Changing a nanobody against a DUF4351 domain-containing protein

Target, a DUF4351 domain-containing protein from a Gemmatimonadota bacterium: MWERVSEIRDQVHRDGVRKGREQGLEQGRAQGRRAEGRALVGRLATRKFGAETAEQLSRVLEDIADPERLAEVADAIIDCDSDAELFARVEG

Starting nanobody, numbered sequentially like the target: QVQLQESGGGLVQPGGSLRLSCTASESSGIILIWGWYRQISGKERELVARIFIRFEYPDYSDSVKGRFTITRDNTKNTVYLQMNSLKRGDTAVYYCNARVRVGSSYEDIWGQGTQVTVSS

Every structure and outcome here is a computer prediction, and none is a laboratory measurement.

1. The binder's CDR2 loop holds Arg54, salt-bridged to target Asp63 and Glu91, and Phe55, which lies against target Gln56, Leu57, Val60, Phe87, Val90 and Glu91. What does Arg54→His/Phe55→Val do?

Result: Predicted affinity is far lower, and no reliable pose emerges. Histidine is shorter and mostly uncharged, so lost salt bridges may contribute.

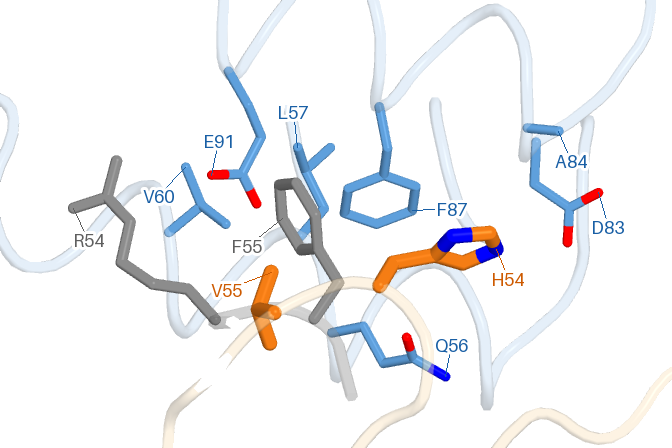
Arg54→His/Phe55→Val near target Val60, Phe87 and Glu91, with old side chains gray, new ones orange and target residues blue. The close-ups each come from a single predicted structure, whose polar contacts are dashed; some don't hold up in repeat predictions, and the text doesn't count them.

2. Binder Tyr57 rests on target Asp83, Ala84 and Phe87, while Arg99 in CDR3 hydrogen-bonds to the backbone of target Glu91 and Gly92. How does Tyr57→Lys/Arg99→Lys fare?

Result: It ranks far lower, with its placement uncertain. Lysine offers neither tyrosine's flat ring nor arginine's forked hydrogen-bonding tip.

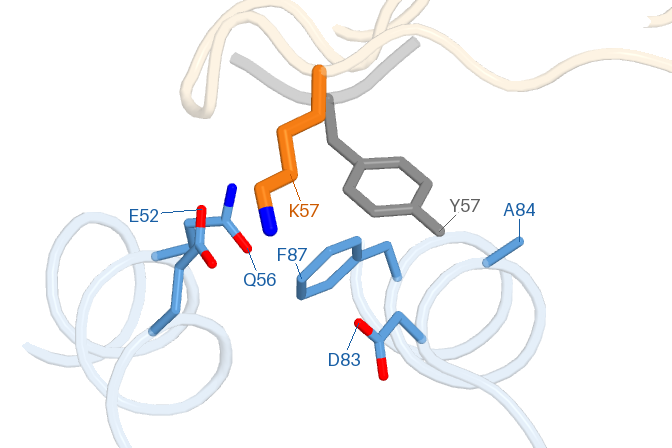
Tyr57→Lys, overlaid on the earlier pose, by target Asp83, Ala84 and Phe87.

3. In CDR2, Arg50 grazes target Ala88 and Glu56 forms a salt bridge with target Arg59. What follows from Arg50→Trp/Glu56→Pro?

Result: The binder finds no convincing position, and predicted affinity is much lower. Tryptophan may crowd its neighbors, or proline may distort the loop.

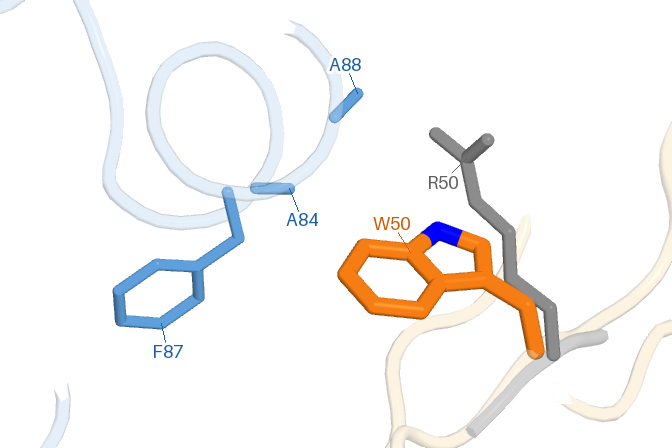
Arg50→Trp, overlaid on the earlier pose, by target Ala84, Phe87 and Ala88.

4. Binder Arg54 touches target Val60 besides its acidic partners, and Tyr57 covers target Phe87. Where does Arg54→Lys/Tyr57→Ser rank?

Result: Far lower, without a dependable pose. The positive charge survives, so arginine's shape, tyrosine's ring or both probably matter.

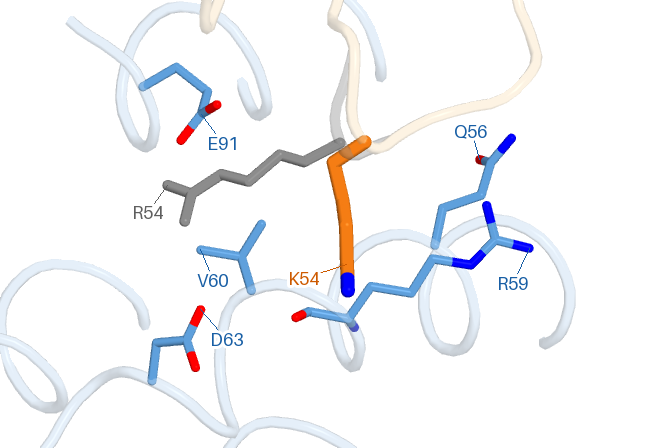
Arg54→Lys, overlaid on the earlier pose, by target Val60, Asp63 and Glu91.

5. Binder Arg54 and Arg99 both reach target Glu91. What is the effect of Arg54→Gly/Arg99→Pro?

Result: Predicted affinity is far lower and the docking is unresolved. Two positive charges vanish beside an acidic surface, a likely cost.

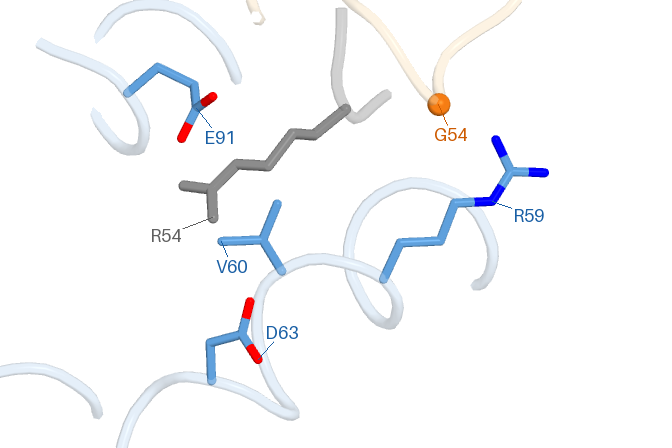
Arg54→Gly, overlaid on the earlier pose, by target Val60, Asp63 and Glu91.

6. Ile33 in CDR1 leans on target Glu91, and binder Glu56 pairs with target Arg59. What about Ile33→Thr/Glu56→Gly?

Result: The variant ranks much lower and has no trustworthy pose. Threonine offers less nonpolar surface and glycine cannot form a salt bridge, but their effects are not separated.

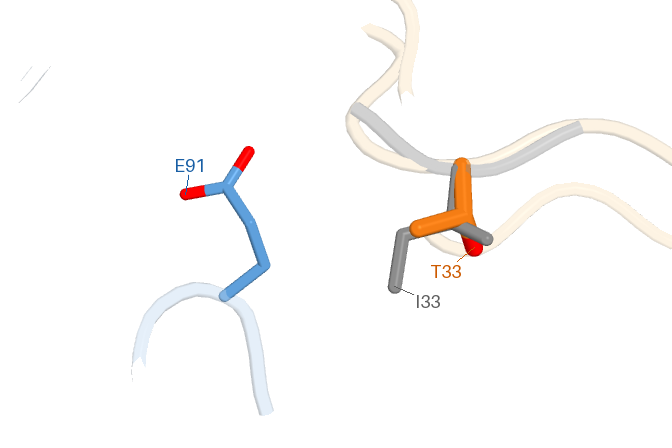
Ile33→Thr, overlaid on the earlier pose, by target Glu91.

7. Ser28 in CDR1 has no lasting target contact, whereas binder Tyr57 sits on target Ala84 and Phe87. How does Ser28→Asn/Tyr57→His compare?

Result: It ranks far lower, and the complex is poorly defined. Histidine's smaller, more polar ring is the likelier cause, since only position 57 was in steady contact.

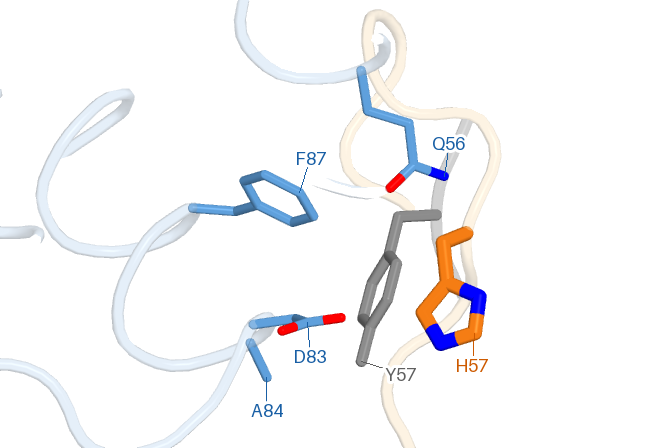
Tyr57→His, overlaid on the earlier pose, by target Asp83, Ala84 and Phe87.

8. Binder Phe55 fills a largely nonpolar patch around target Leu57, Val60, Phe87 and Val90; Pro58, also in CDR2, makes no regular contact. What happens with Phe55→Ala/Pro58→Leu?

Result: Predicted affinity is higher, making this the best design so far. Ala55 touches target Gln56 and Phe87, and its backbone hydrogen bond moves from Gln56 to target Arg59. Leu58 stays clear of the target. Binder Phe52 gains contact with target Glu91 and Tyr57 bonds to the backbone of target Ala84, while binder Asp59 loosens from Ala84. Removing the bulky ring, the rigid proline or both may let CDR2 settle differently.

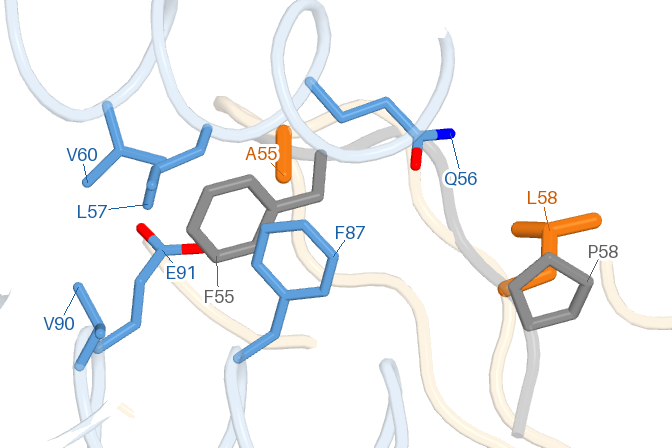
Phe55→Ala/Pro58→Leu near target Gln56, Val60 and Phe87.

9. Phe52 in CDR2 now lies on target Phe87, Ala88 and Glu91. Binder Glu56 pairs with target Arg59 and bonds through its backbone to target Gln56. What does Phe52→Tyr/Glu56→Gly bring?

Result: It ranks higher, and both changes carry forward. Tyr52 keeps the same partners, and Gly56 keeps the backbone bond without the salt bridge. Binder Ile33's packing and Arg99's hydrogen bond with target Glu91 are lost. The contacts do not explain the gain, but Gly56, also present in step 6, is evidently acceptable in this setting.

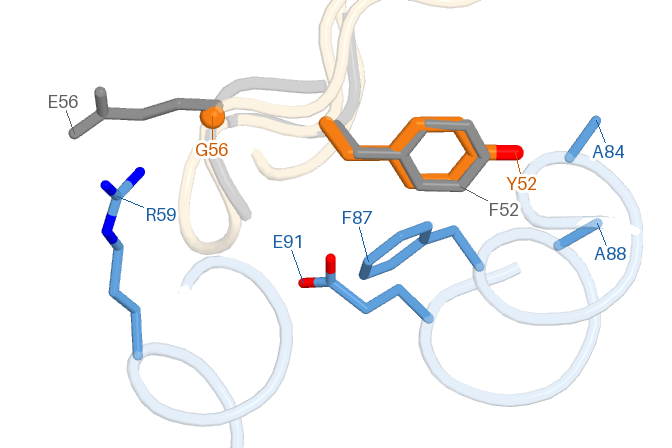
Phe52→Tyr/Glu56→Gly near target Arg59, Phe87, Ala88 and Glu91.

10. Binder Tyr52 and Tyr57 both touch target Phe87, and Tyr57 also meets target Gln56, Asp83 and Ala84. How does Tyr52→Trp/Tyr57→Asp do?

Result: Predicted affinity is far lower than for the best design so far, with no settled pose. Aspartate would bring negative charge near Asp83, and tryptophan may be too large.

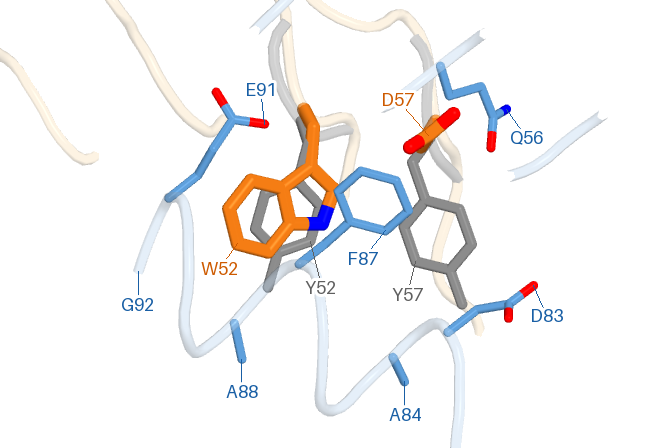
Tyr52→Trp/Tyr57→Asp, overlaid on the earlier pose, by target Asp83, Phe87 and Ala88.

11. Binder Tyr52 presses on target Phe87, Ala88 and Glu91, while Asp59 in CDR2 only brushes target Ala84. What comes of Tyr52→Trp/Asp59→Gln?

Result: The pose becomes unreliable and the variant ranks far lower. With Asp59 so peripheral, suspicion falls on tryptophan's bulk.

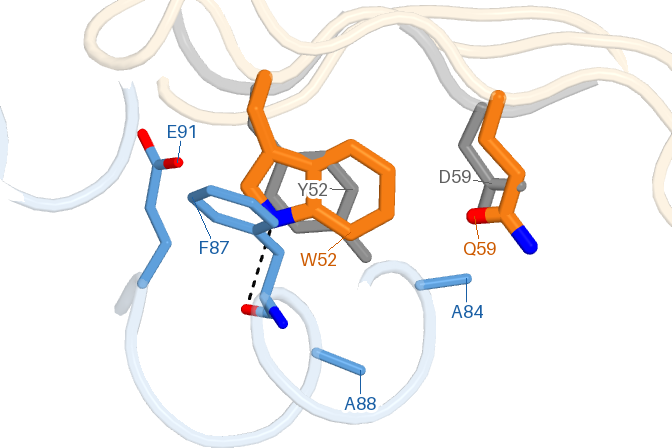
Tyr52→Trp/Asp59→Gln near target Ala84, Phe87 and Ala88.

12. Binder Gly56 meets target Gln56 through its backbone alone, and Tyr52 sits against target Ala88. Where does Tyr52→Trp/Gly56→Leu land?

Result: It ranks much lower, with no clear binding mode. Leucine may restrict the loop, though Trp52 could account for the drop alone.

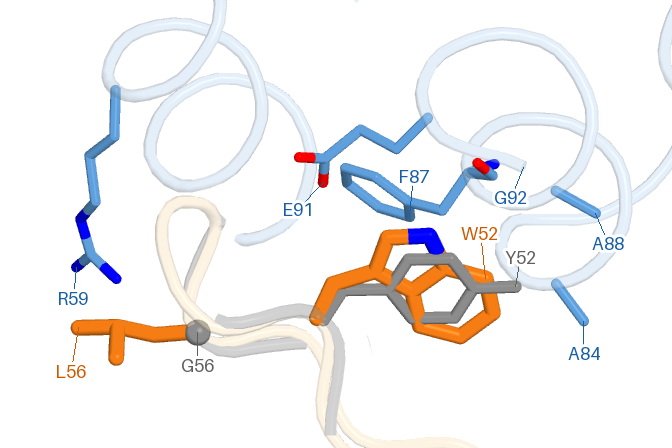
Tyr52→Trp/Gly56→Leu, overlaid on the earlier pose, by target Arg59, Phe87 and Ala88.

13. Binder Ala55 nestles against target Gln56 and Phe87, a residue Tyr52 also touches. What does Tyr52→Trp/Ala55→Asp do?

Result: Predicted affinity is far lower, and the model cannot place the binder reliably. Burying aspartate in a nonpolar patch would be costly, and Trp52 is again suspect.

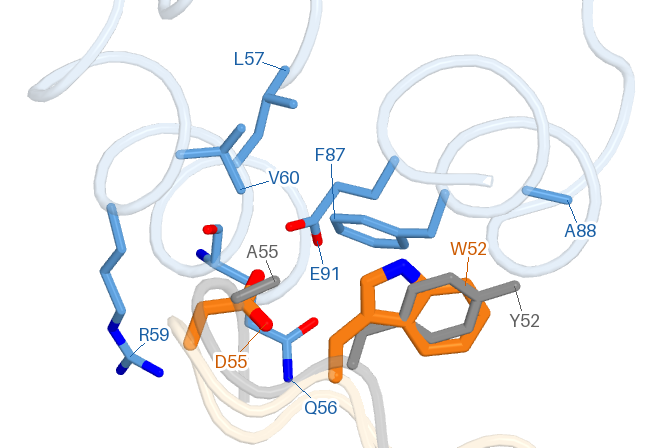
Tyr52→Trp/Ala55→Asp, overlaid on the earlier pose, by target Val60, Phe87 and Glu91.

14. Binder Ile33 now just skims target Glu91 and Gly92, while the Ala55 backbone bonds to target Arg59. How does Ile33→Thr/Ala55→His fare?

Result: It ranks far lower, its pose in doubt. Phenylalanine fitted at 55 originally, but the resettled loop may lack room for a ring. Thr33, shared with step 6, could also be responsible.

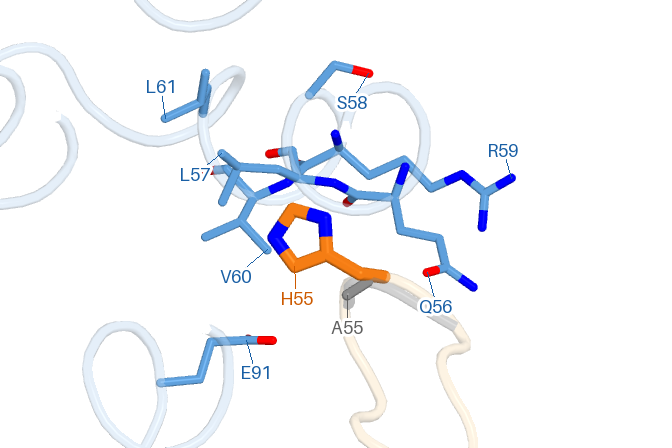
Ala55→His, overlaid on the earlier pose, by target Gln56, Arg59 and Val60.

15. Tyr106 in CDR3 has no consistent contact with the target. What is the effect of Tyr106→Lys?

Result: This single change ranks higher and joins the best design so far. Lys106 lightly touches target Glu91 and Gly92, while binder Arg99 loses its bond to the Gly92 backbone. Attraction to the acidic end of the target chain is a plausible reason, although no salt bridge appears.

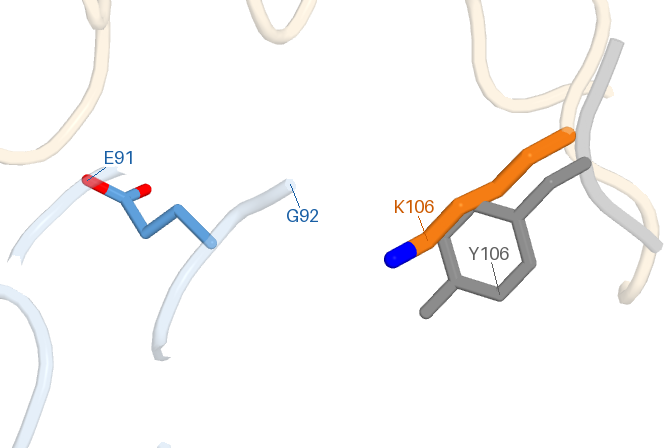
Tyr106→Lys near target Glu91 and Gly92.

16. Binder Arg54 now forms salt bridges with target Glu62 and Asp63, lies along target Arg59 and Val60, and bonds to the Arg59 backbone. Binder Arg50 grazes target Ala88. What follows from Arg50→Asp/Arg54→Val?

Result: Predicted affinity is much lower, with no credible pose. Valine cannot make those salt bridges, and the more negative binder probably suits this acidic surface poorly.

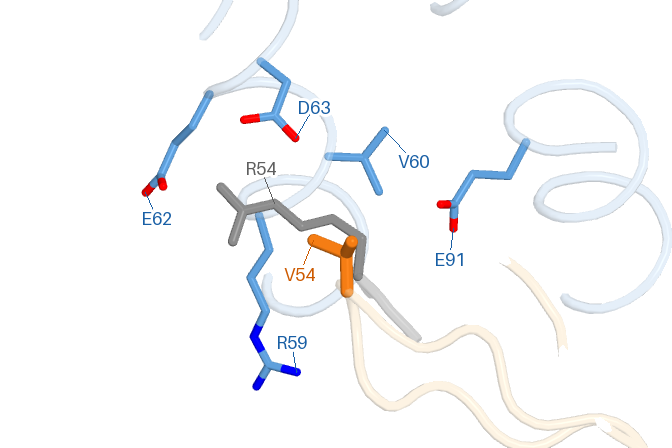
Arg54→Val, overlaid on the earlier pose, by target Arg59, Glu62 and Asp63.

17. Binder Asp59 makes only glancing contact with target Ala84. How does Asp59→Glu compare?

Result: Predicted affinity is essentially unchanged, so Asp59 stays. The longer glutamate rests on Ala84, but this peripheral contact seems to add little.

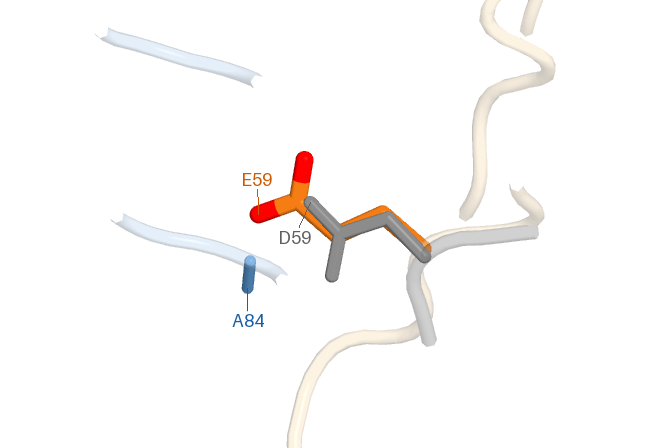
Asp59→Glu near target Ala84.

18. The backbones of binder Ala55 and Gly56 bond to target Arg59 and Gln56, respectively. What happens with Ala55→Val/Gly56→Val?

Result: It ranks far lower, and no firm pose is found. Two branched side chains may crowd the loop and disturb those bonds.

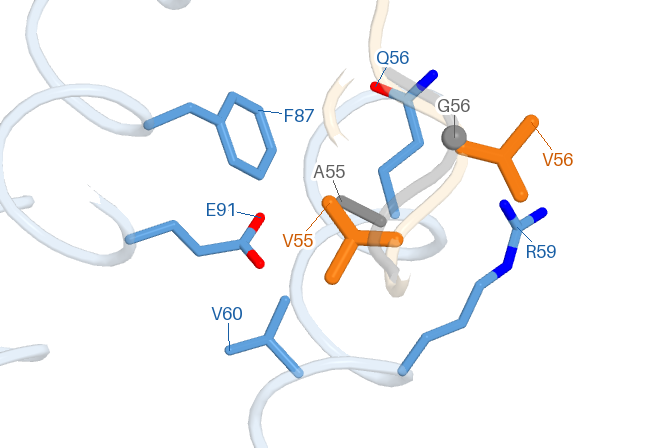
Ala55→Val/Gly56→Val, overlaid on the earlier pose, by target Gln56, Arg59 and Phe87.

The best design overall comes from step 15 and carries Phe52→Tyr/Phe55→Ala/Glu56→Gly/Pro58→Leu/Tyr106→Lys. It ranks far higher than the start, with a moderately confident predicted interface.

Final nanobody: QVQLQESGGGLVQPGGSLRLSCTASESSGIILIWGWYRQISGKERELVARIYIRAGYLDYSDSVKGRFTITRDNTKNTVYLQMNSLKRGDTAVYYCNARVRVGSSKEDIWGQGTQVTVSS

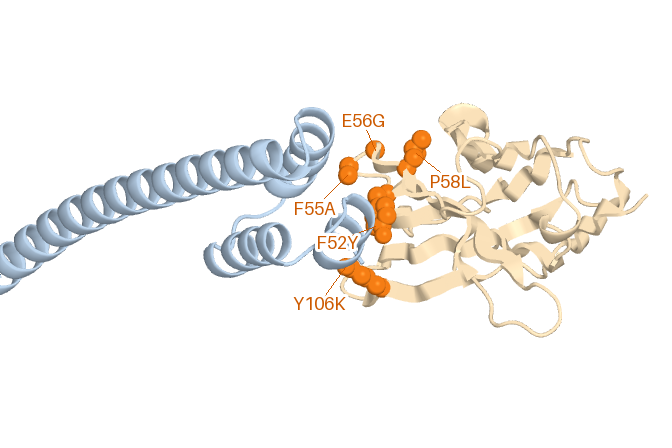
The final complex, with the target pale blue, the binder pale orange and side chains that differ from the start as orange spheres.

The predictions favor an interface carried by CDR2 against the target's helices. Binder positions 52 and 57 suit tyrosines, whose rings cover target Phe87 and its neighbors Ala84 and Ala88. Position 54 suits arginine, reaching target Glu62 and Asp63. Small residues at 55 and 56, alongside Leu58, go with backbone bonds to target Arg59 and Gln56. At the edge, lysine is favored over tyrosine at 106, while aspartate and glutamate serve equally at 59.

The predictions argue against tryptophan at 52, replacing Arg54 or Tyr57, and putting larger side chains back at 55 and 56 in the final loop. All those warnings come from paired changes, so they are less certain for any one residue.